# Side-chain changes in a minibinder against a Streptomyces AraC-type domain

The target was an AraC-type arabinose-binding/dimerisation domain-containing protein from Streptomyces, possibly represented here by a single domain.

Target sequence: MVAVVTLADGDSSNPADGAPVPRILFDTGALEELGPASTGAVWRLSEPGRQIDANIVRIPSGQRVETHAEPDLDVLLLVVAGDGTLVTPAEPYPLGEGSLVWLPHGSTRGLEAGKQGMSYLTVHRRRPGMRIQPAESRDRGPDRPRP

Starting 73-residue binder: HRKTALQRLGDGLYEYVKGRGYSPEILEKIKKLREGKLTLSQAYELIKEVAPGDPEEYANMMREFEKALKEDQ

Computed backbone of the complex, before any changes:
Amino acid sequence: MVAVVTLADGDSSNPADGAPVPRILFDTGALEELGPASTGAVWRLSEPGRQIDANIVRIPSGQRVETHAEPDLDVLLLVVAGDGTLVTPAEPYPLGEGSLVWLPHGSTRGLEAGKQGMSYLTVHRRRPGMRIQPAESRDRGPDRPRP
Amino acid sequence: HRKTALQRLGDGLYEYVKGRGYSPEILEKIKKLREGKLTLSQAYELIKEVAPGDPEEYANMMREFEKALKEDQ
Repeated sequence: MVAVVTLADGDSSNPADGAPVPRILFDTGALEELGPASTGAVWRLSEPGRQIDANIVRIPSGQRVETHAEPDLDVLLLVVAGDGTLVTPAEPYPLGEGSLVWLPHGSTRGLEAGKQGMSYLTVHRRRPGMRIQPAESRDRGPDRPRP
Repeated sequence: HRKTALQRLGDGLYEYVKGRGYSPEILEKIKKLREGKLTLSQAYELIKEVAPGDPEEYANMMREFEKALKEDQ
């Protein structure tokens, strides 16, 4: 039951010393201090060298994460405050504090916040960094004279 | 027709932030960047806002953007 909780520890390091050092990253009690209109990521794992990404996200009452597919990432989602609904193509599932949700890669899902809003933790493997496409796409056909 | 380095940064930031819970203010700035409505200085500030406290991603974003700027020269 308990043995799986320490994944974030593998990415934490003390940059000044270079050695990895466990540390407390977030206290969900801080969610009580958010205003009712607070939205978005209230915390992100941003430790150098991390092998996972994690986020704590707040959705205010009346708002939603639109249904989308995630082709590449398996995601664990834990509701840490409030309530809501997991939207799937098949049927909706009610979510409350303590709901642990499996969101496999390739699945289509969305979220709707309940009357008190909903805050949740997501954990998944680290995403690739941002990329900028080159000035010219290689799918553009050549436009050169023919002999 | 051909996008500038600033607009291509906007596209890259859009793909990076979607689904990650960024605030509407940040999303609006990215939209303006994609529309060619931000200055170079504002683009650099936006990179700082998208990757706050994440030095590895900040460095990646800066390398990508500086490369794109050189391609436009």

The site combined strand residues of the target, including R44 and V57, with loops around A41, S46–R50 and R126–S137. All structures and outcomes were computational predictions, untested by experiment. Each round modified the current lead, which was replaced only when a variant was predicted to be better.

## The two binder loops and their flanking helices

In round 1, D54E/M61L seemed highly unfavorable to predicted binding. Loop residue D54 had rested on target S46 and formed a salt bridge with target R50, while M61 in helix 4 had packed against target M130. Both changes preserved chemical class but altered reach or shape. The variant could not be placed reliably, leaving their separate effects unknown.

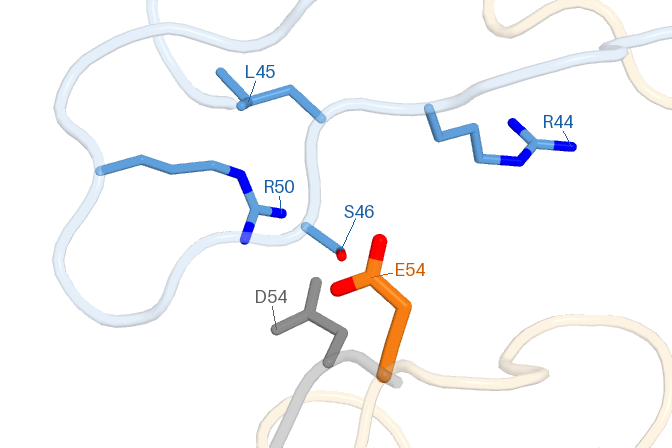
D54E near target S46 and R50, with the old side chain gray, the new one orange and target residues blue. Dashes in these pictures mark polar contacts in a single prediction; some don't hold up in repeat predictions, and the text doesn't count them.

In round 2, L9Y/G21Q rendered the binder far less potent in the prediction. Y9 in helix 1 still touched target M130 and I132, while loop residue Q21 kept its backbone hydrogen bond to target A41 and reached V57. However, binder E64 lost its hydrogen bond to target I132, and binder A68 lost contact with that residue. The bulkier tyrosine may have crowded helix 4, although neither change was tested alone.

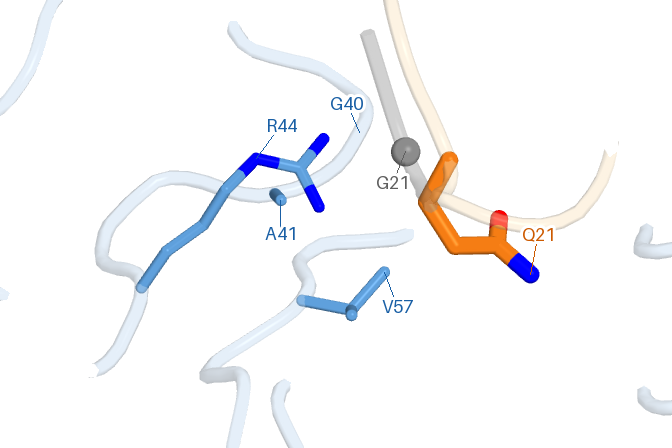
G21Q beside target G40, A41, R44 and V57.

In round 3, E57Y/E64R gave a severely compromised predicted affinity. These helix 4 glutamates had hydrogen-bonded to the target backbone at M130 and I132, respectively. No dependable binding arrangement emerged, perhaps because acidic groups suited this arginine-rich segment better.

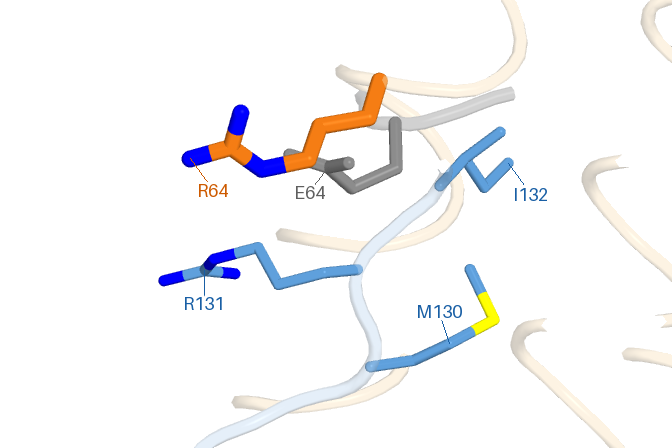
E64R superimposed on the lead's pose, near target M130, R131 and I132.

In round 4, R20K/G21N appeared unfavorable to modelled binding. Loop residue K20 kept the backbone hydrogen bond to target R44 but, like the arginine, held a positive charge near target R127. N21 touched target V57 but lacked the glycine's backbone bond to A41, a loss that may have contributed.

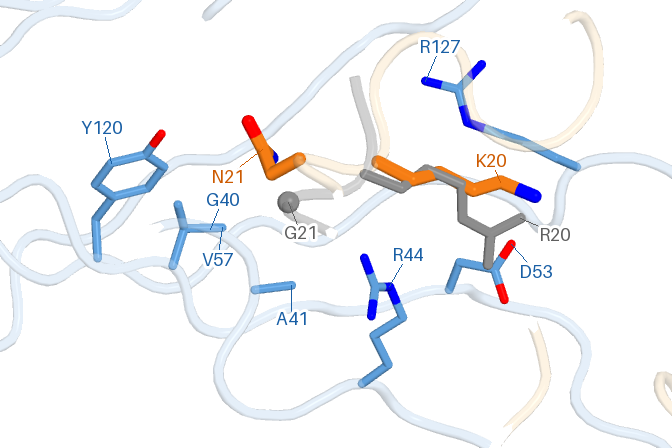
R20K/G21N among target A41, R44, V57 and R127.

In round 5, L13I alone made the binder much less potent by prediction. L13 in helix 1 had packed against target M130, and the variant had no trustworthy placement. Isoleucine is equally hydrophobic but branches nearer the backbone, suggesting that shape mattered here.

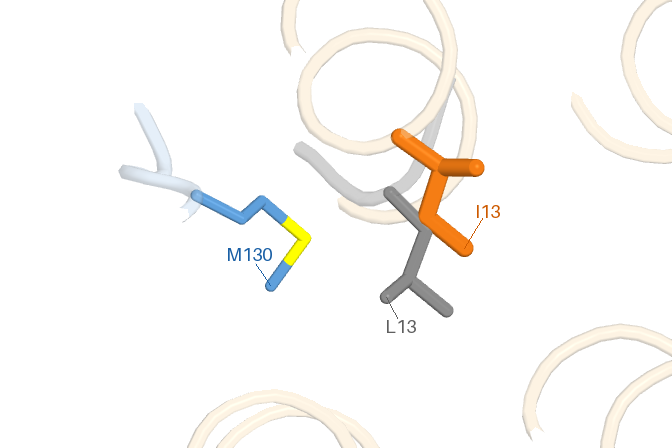
L13I beside target M130.

In round 6, L13M/E64F sharply reduced the expected affinity. Both original side chains had touched target M130, and phenylalanine could not reproduce the glutamate's hydrogen bond to target I132. The docking was uncertain, and either change could have been responsible.

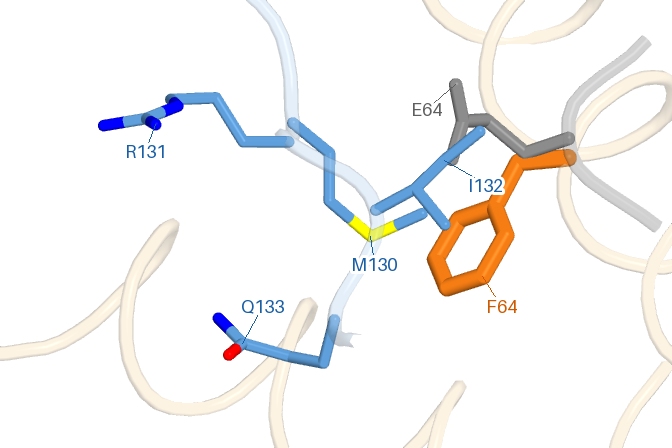
E64F near target M130 through Q133.

In round 7, R20Q/G21N seemed favorable to predicted binding, and the variant became the current lead. Q20 retained the backbone bond to target R44 and the packing against R127, without a positive charge beside them. N21 kept the backbone bond to target A41 and nestled against G40, A41 and V57. The variant differed from that of round 4 only at position 20, suggesting that relief of charge repulsion helped the loop settle.

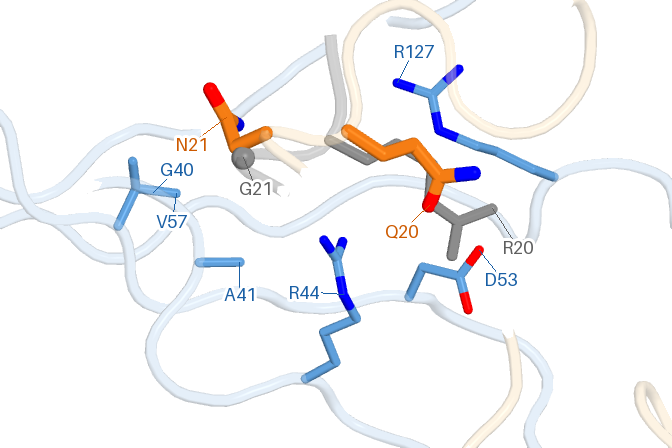
R20Q/G21N among target G40, A41, R44, V57 and R127.

## Along the target's C-terminal segment

In round 8, Y22Q/E64W left the binder far less potent according to the prediction. The Y22 ring had lain against target R44, and E64 had spanned target M130–I132. No convincing complex was obtained, possibly reflecting the missing ring, the bulky tryptophan or both.

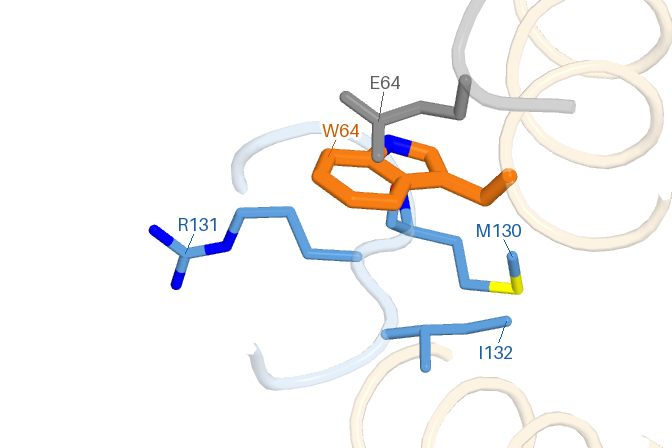
E64W near target M130, R131 and I132.

In round 9, Y16R/E64V gave a greatly compromised computed affinity. R16 in helix 1 kept the tyrosine's contact with target M130, but lost G129 and brought positive charge near target R50. V64 touched only target I132, without the hydrogen bond. The binder shifted, and its E57 lost hold of target G129 and M130. Repulsion and lost backbone bonding were both plausible causes.

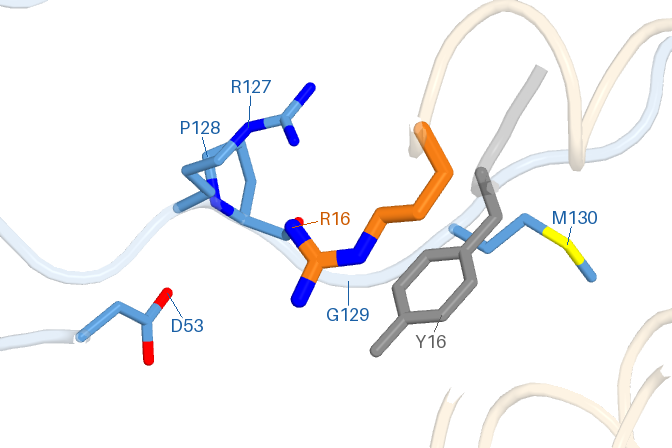
Y16R beside target R127 through M130.

In round 10, E15L appeared inconsequential for predicted binding and was not kept. Neither side chain at this helix 1 position made lasting contact with the target, which probably explained the tolerance.

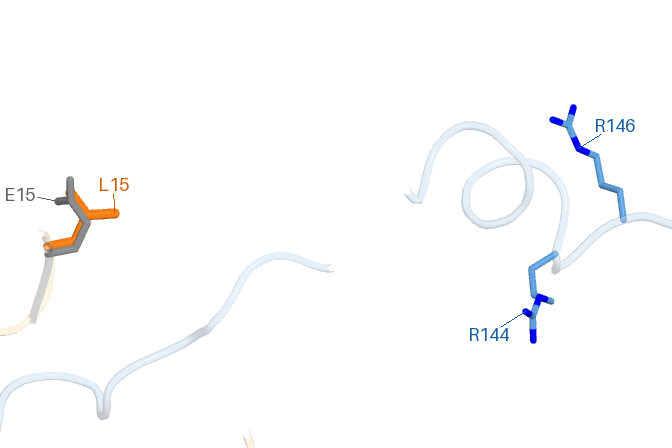
E15L with target R144 and R146.

In round 11, L13I/E56M rendered the binder much less potent as modelled. E56 in helix 4 had packed against target P48, hydrogen-bonded to the G49 backbone and formed a salt bridge with R126. The variant's position was unresolved. Methionine lacks the glutamate's charge, but L13I had been damaging alone, so the cost of E56M remained unknown.

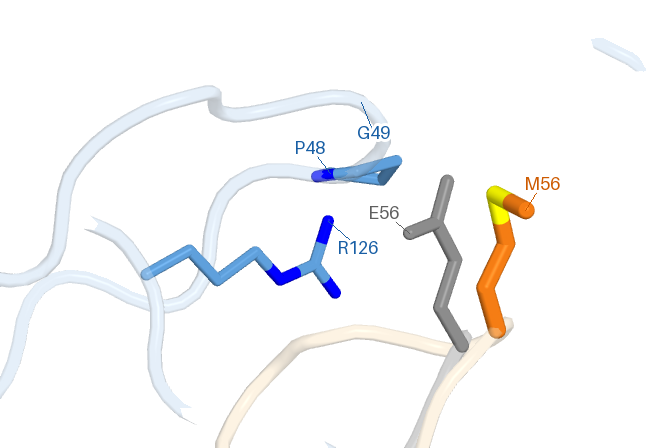
E56M superimposed on the lead's pose, near target P48, G49 and R126.

In round 12, R2K/E57D conserved the predicted affinity and was not adopted. Near the binder's N-terminus, R2 had only grazed target A135 and E136, and K2 made no persistent contact. The shorter D57 gave up its contacts with target G129 and M130 but formed salt bridges with R50 and R126, plausibly an even exchange.

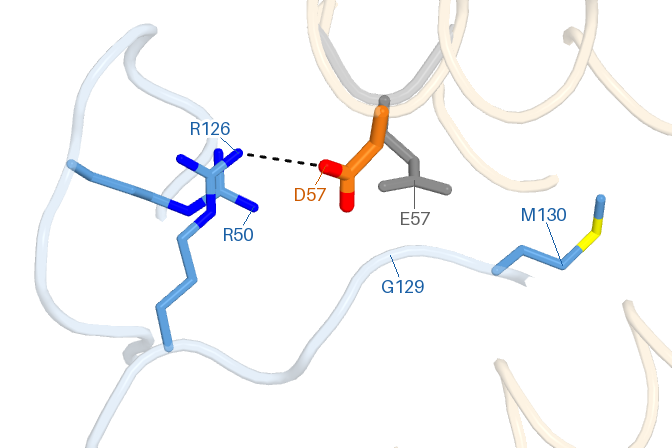
E57D among target R50, R126, G129 and M130.

In round 13, R2Y/E64R seemed strongly unfavorable to computed binding. No reliable bound structure was found. Because R2 was peripheral, the likelier cause was replacing the hydrogen-bonding E64 with a positive residue beside target R131, although this change was not isolated.

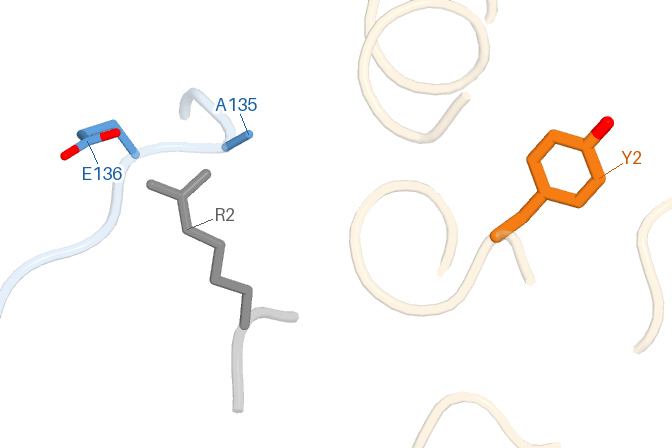
R2Y superimposed on the lead's pose, near target A135 and E136.

## The loop after helix 1 and the interface rim

In round 14, G19H rendered the binder more potent in the prediction, producing a new lead. The loop glycine had merely brushed target R127, whereas the histidine packed against target H68 on a strand. Binder Q20 also gained a hydrogen bond to target R127. The ring appeared to extend the interface onto unused surface.

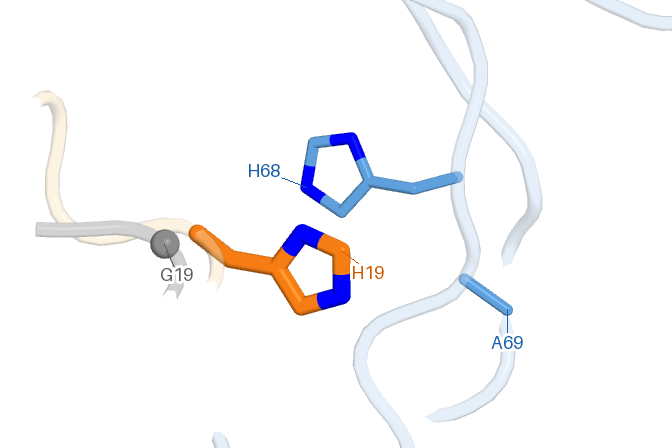
G19H beside target H68 and A69.

In round 15, R2D/Y14E improved the expected affinity, and both changes entered the current lead. D2 only skimmed target E136 and S137, and position 14 in helix 1 had no stable contact before or after. Binder Y16 gained packing and a backbone hydrogen bond with target R127, while Q20 lost its bond to that residue. Added negative charge may have suited the basic site, but direct contacts did not explain the gain.

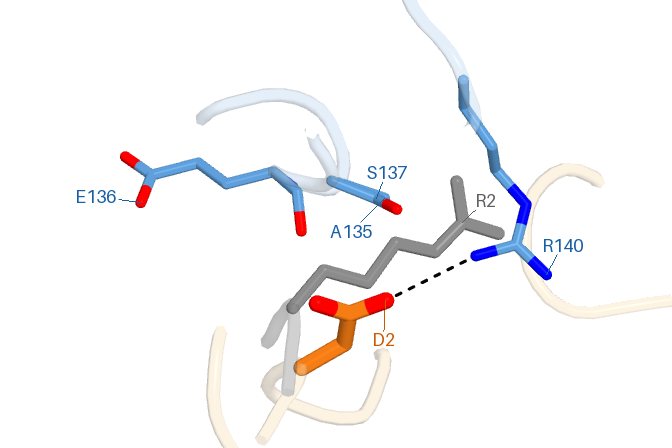
R2D near target A135, E136, S137 and R140.

In round 16, the reversion H19G appeared unfavorable to predicted binding, so histidine stayed. The packing against target H68 disappeared, as did the contacts of binder Y16 with target R127. This supported round 14 and suggested that the histidine also steadied its neighbors.

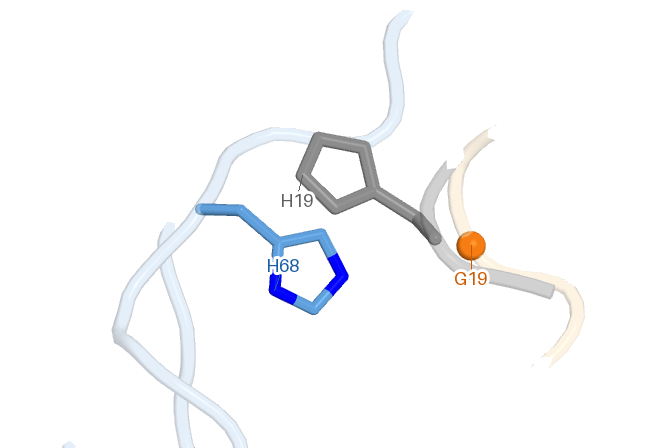
H19G beside target H68.

In round 17, Q20M made the binder neither more nor less potent by prediction, and glutamine was retained. Methionine preserved the backbone bond to target R44 and the packing against R127. This implied that neutrality mattered more here than the glutamine's amide.

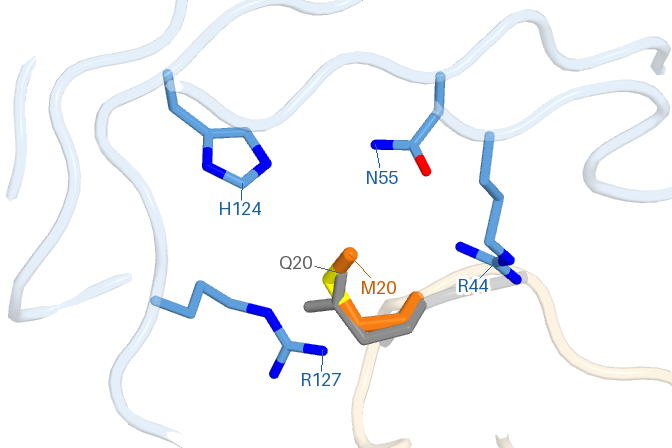
Q20M among target R44, N55, H124 and R127.

## The assembled interface

The best design came from round 15 and carried R2D/Y14E/G19H/R20Q/G21N. It was predicted to bind far better than the starting design, with a confidently modelled interface.

Final sequence: HDKTALQRLGDGLEEYVKHQNYSPEILEKIKKLREGKLTLSQAYELIKEVAPGDPEEYANMMREFEKALKEDQ

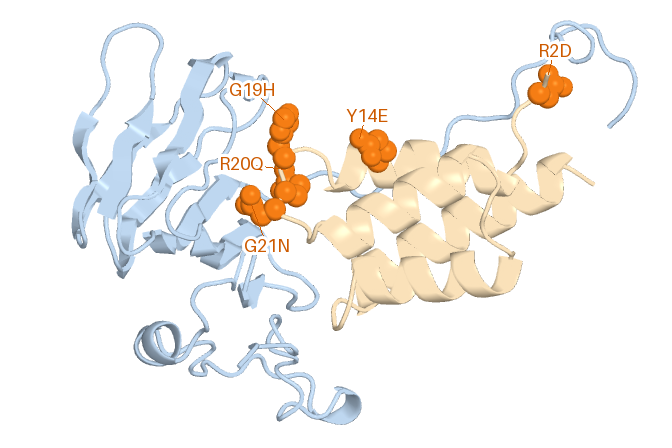
The final complex, with the target pale blue, the binder pale orange and side chains differing from the start as orange spheres.

The predictions favored a hydrophobic surface around target M130 and I132, supplied by binder L9, L13, Y16, M61, F65 and A68. Even isoleucine in place of L13 was poorly tolerated. Acidic binder residues D54, E56, E57 and E64 complemented the nearby target arginines and backbone, with aspartate also accommodated at 57. Every variant lacking E64 fared much worse, although each carried a second change.

In the loop after helix 1, the predictions favored histidine at 19 against target H68 and a neutral glutamine or methionine at 20 between target R44 and R127. Asparagine at 21 fitted against target A41 and V57 when paired with a neutral residue at 20, and Y22 covered target R44. Binder positions 2, 14 and 15 were peripheral, with acidic residues at 2 and 14 favored as a pair. Overall, the predictions argued against positive charge facing the target's arginines, reshaped packing around target M130, and loss of hydrogen bonds to the target backbone without compensating contacts.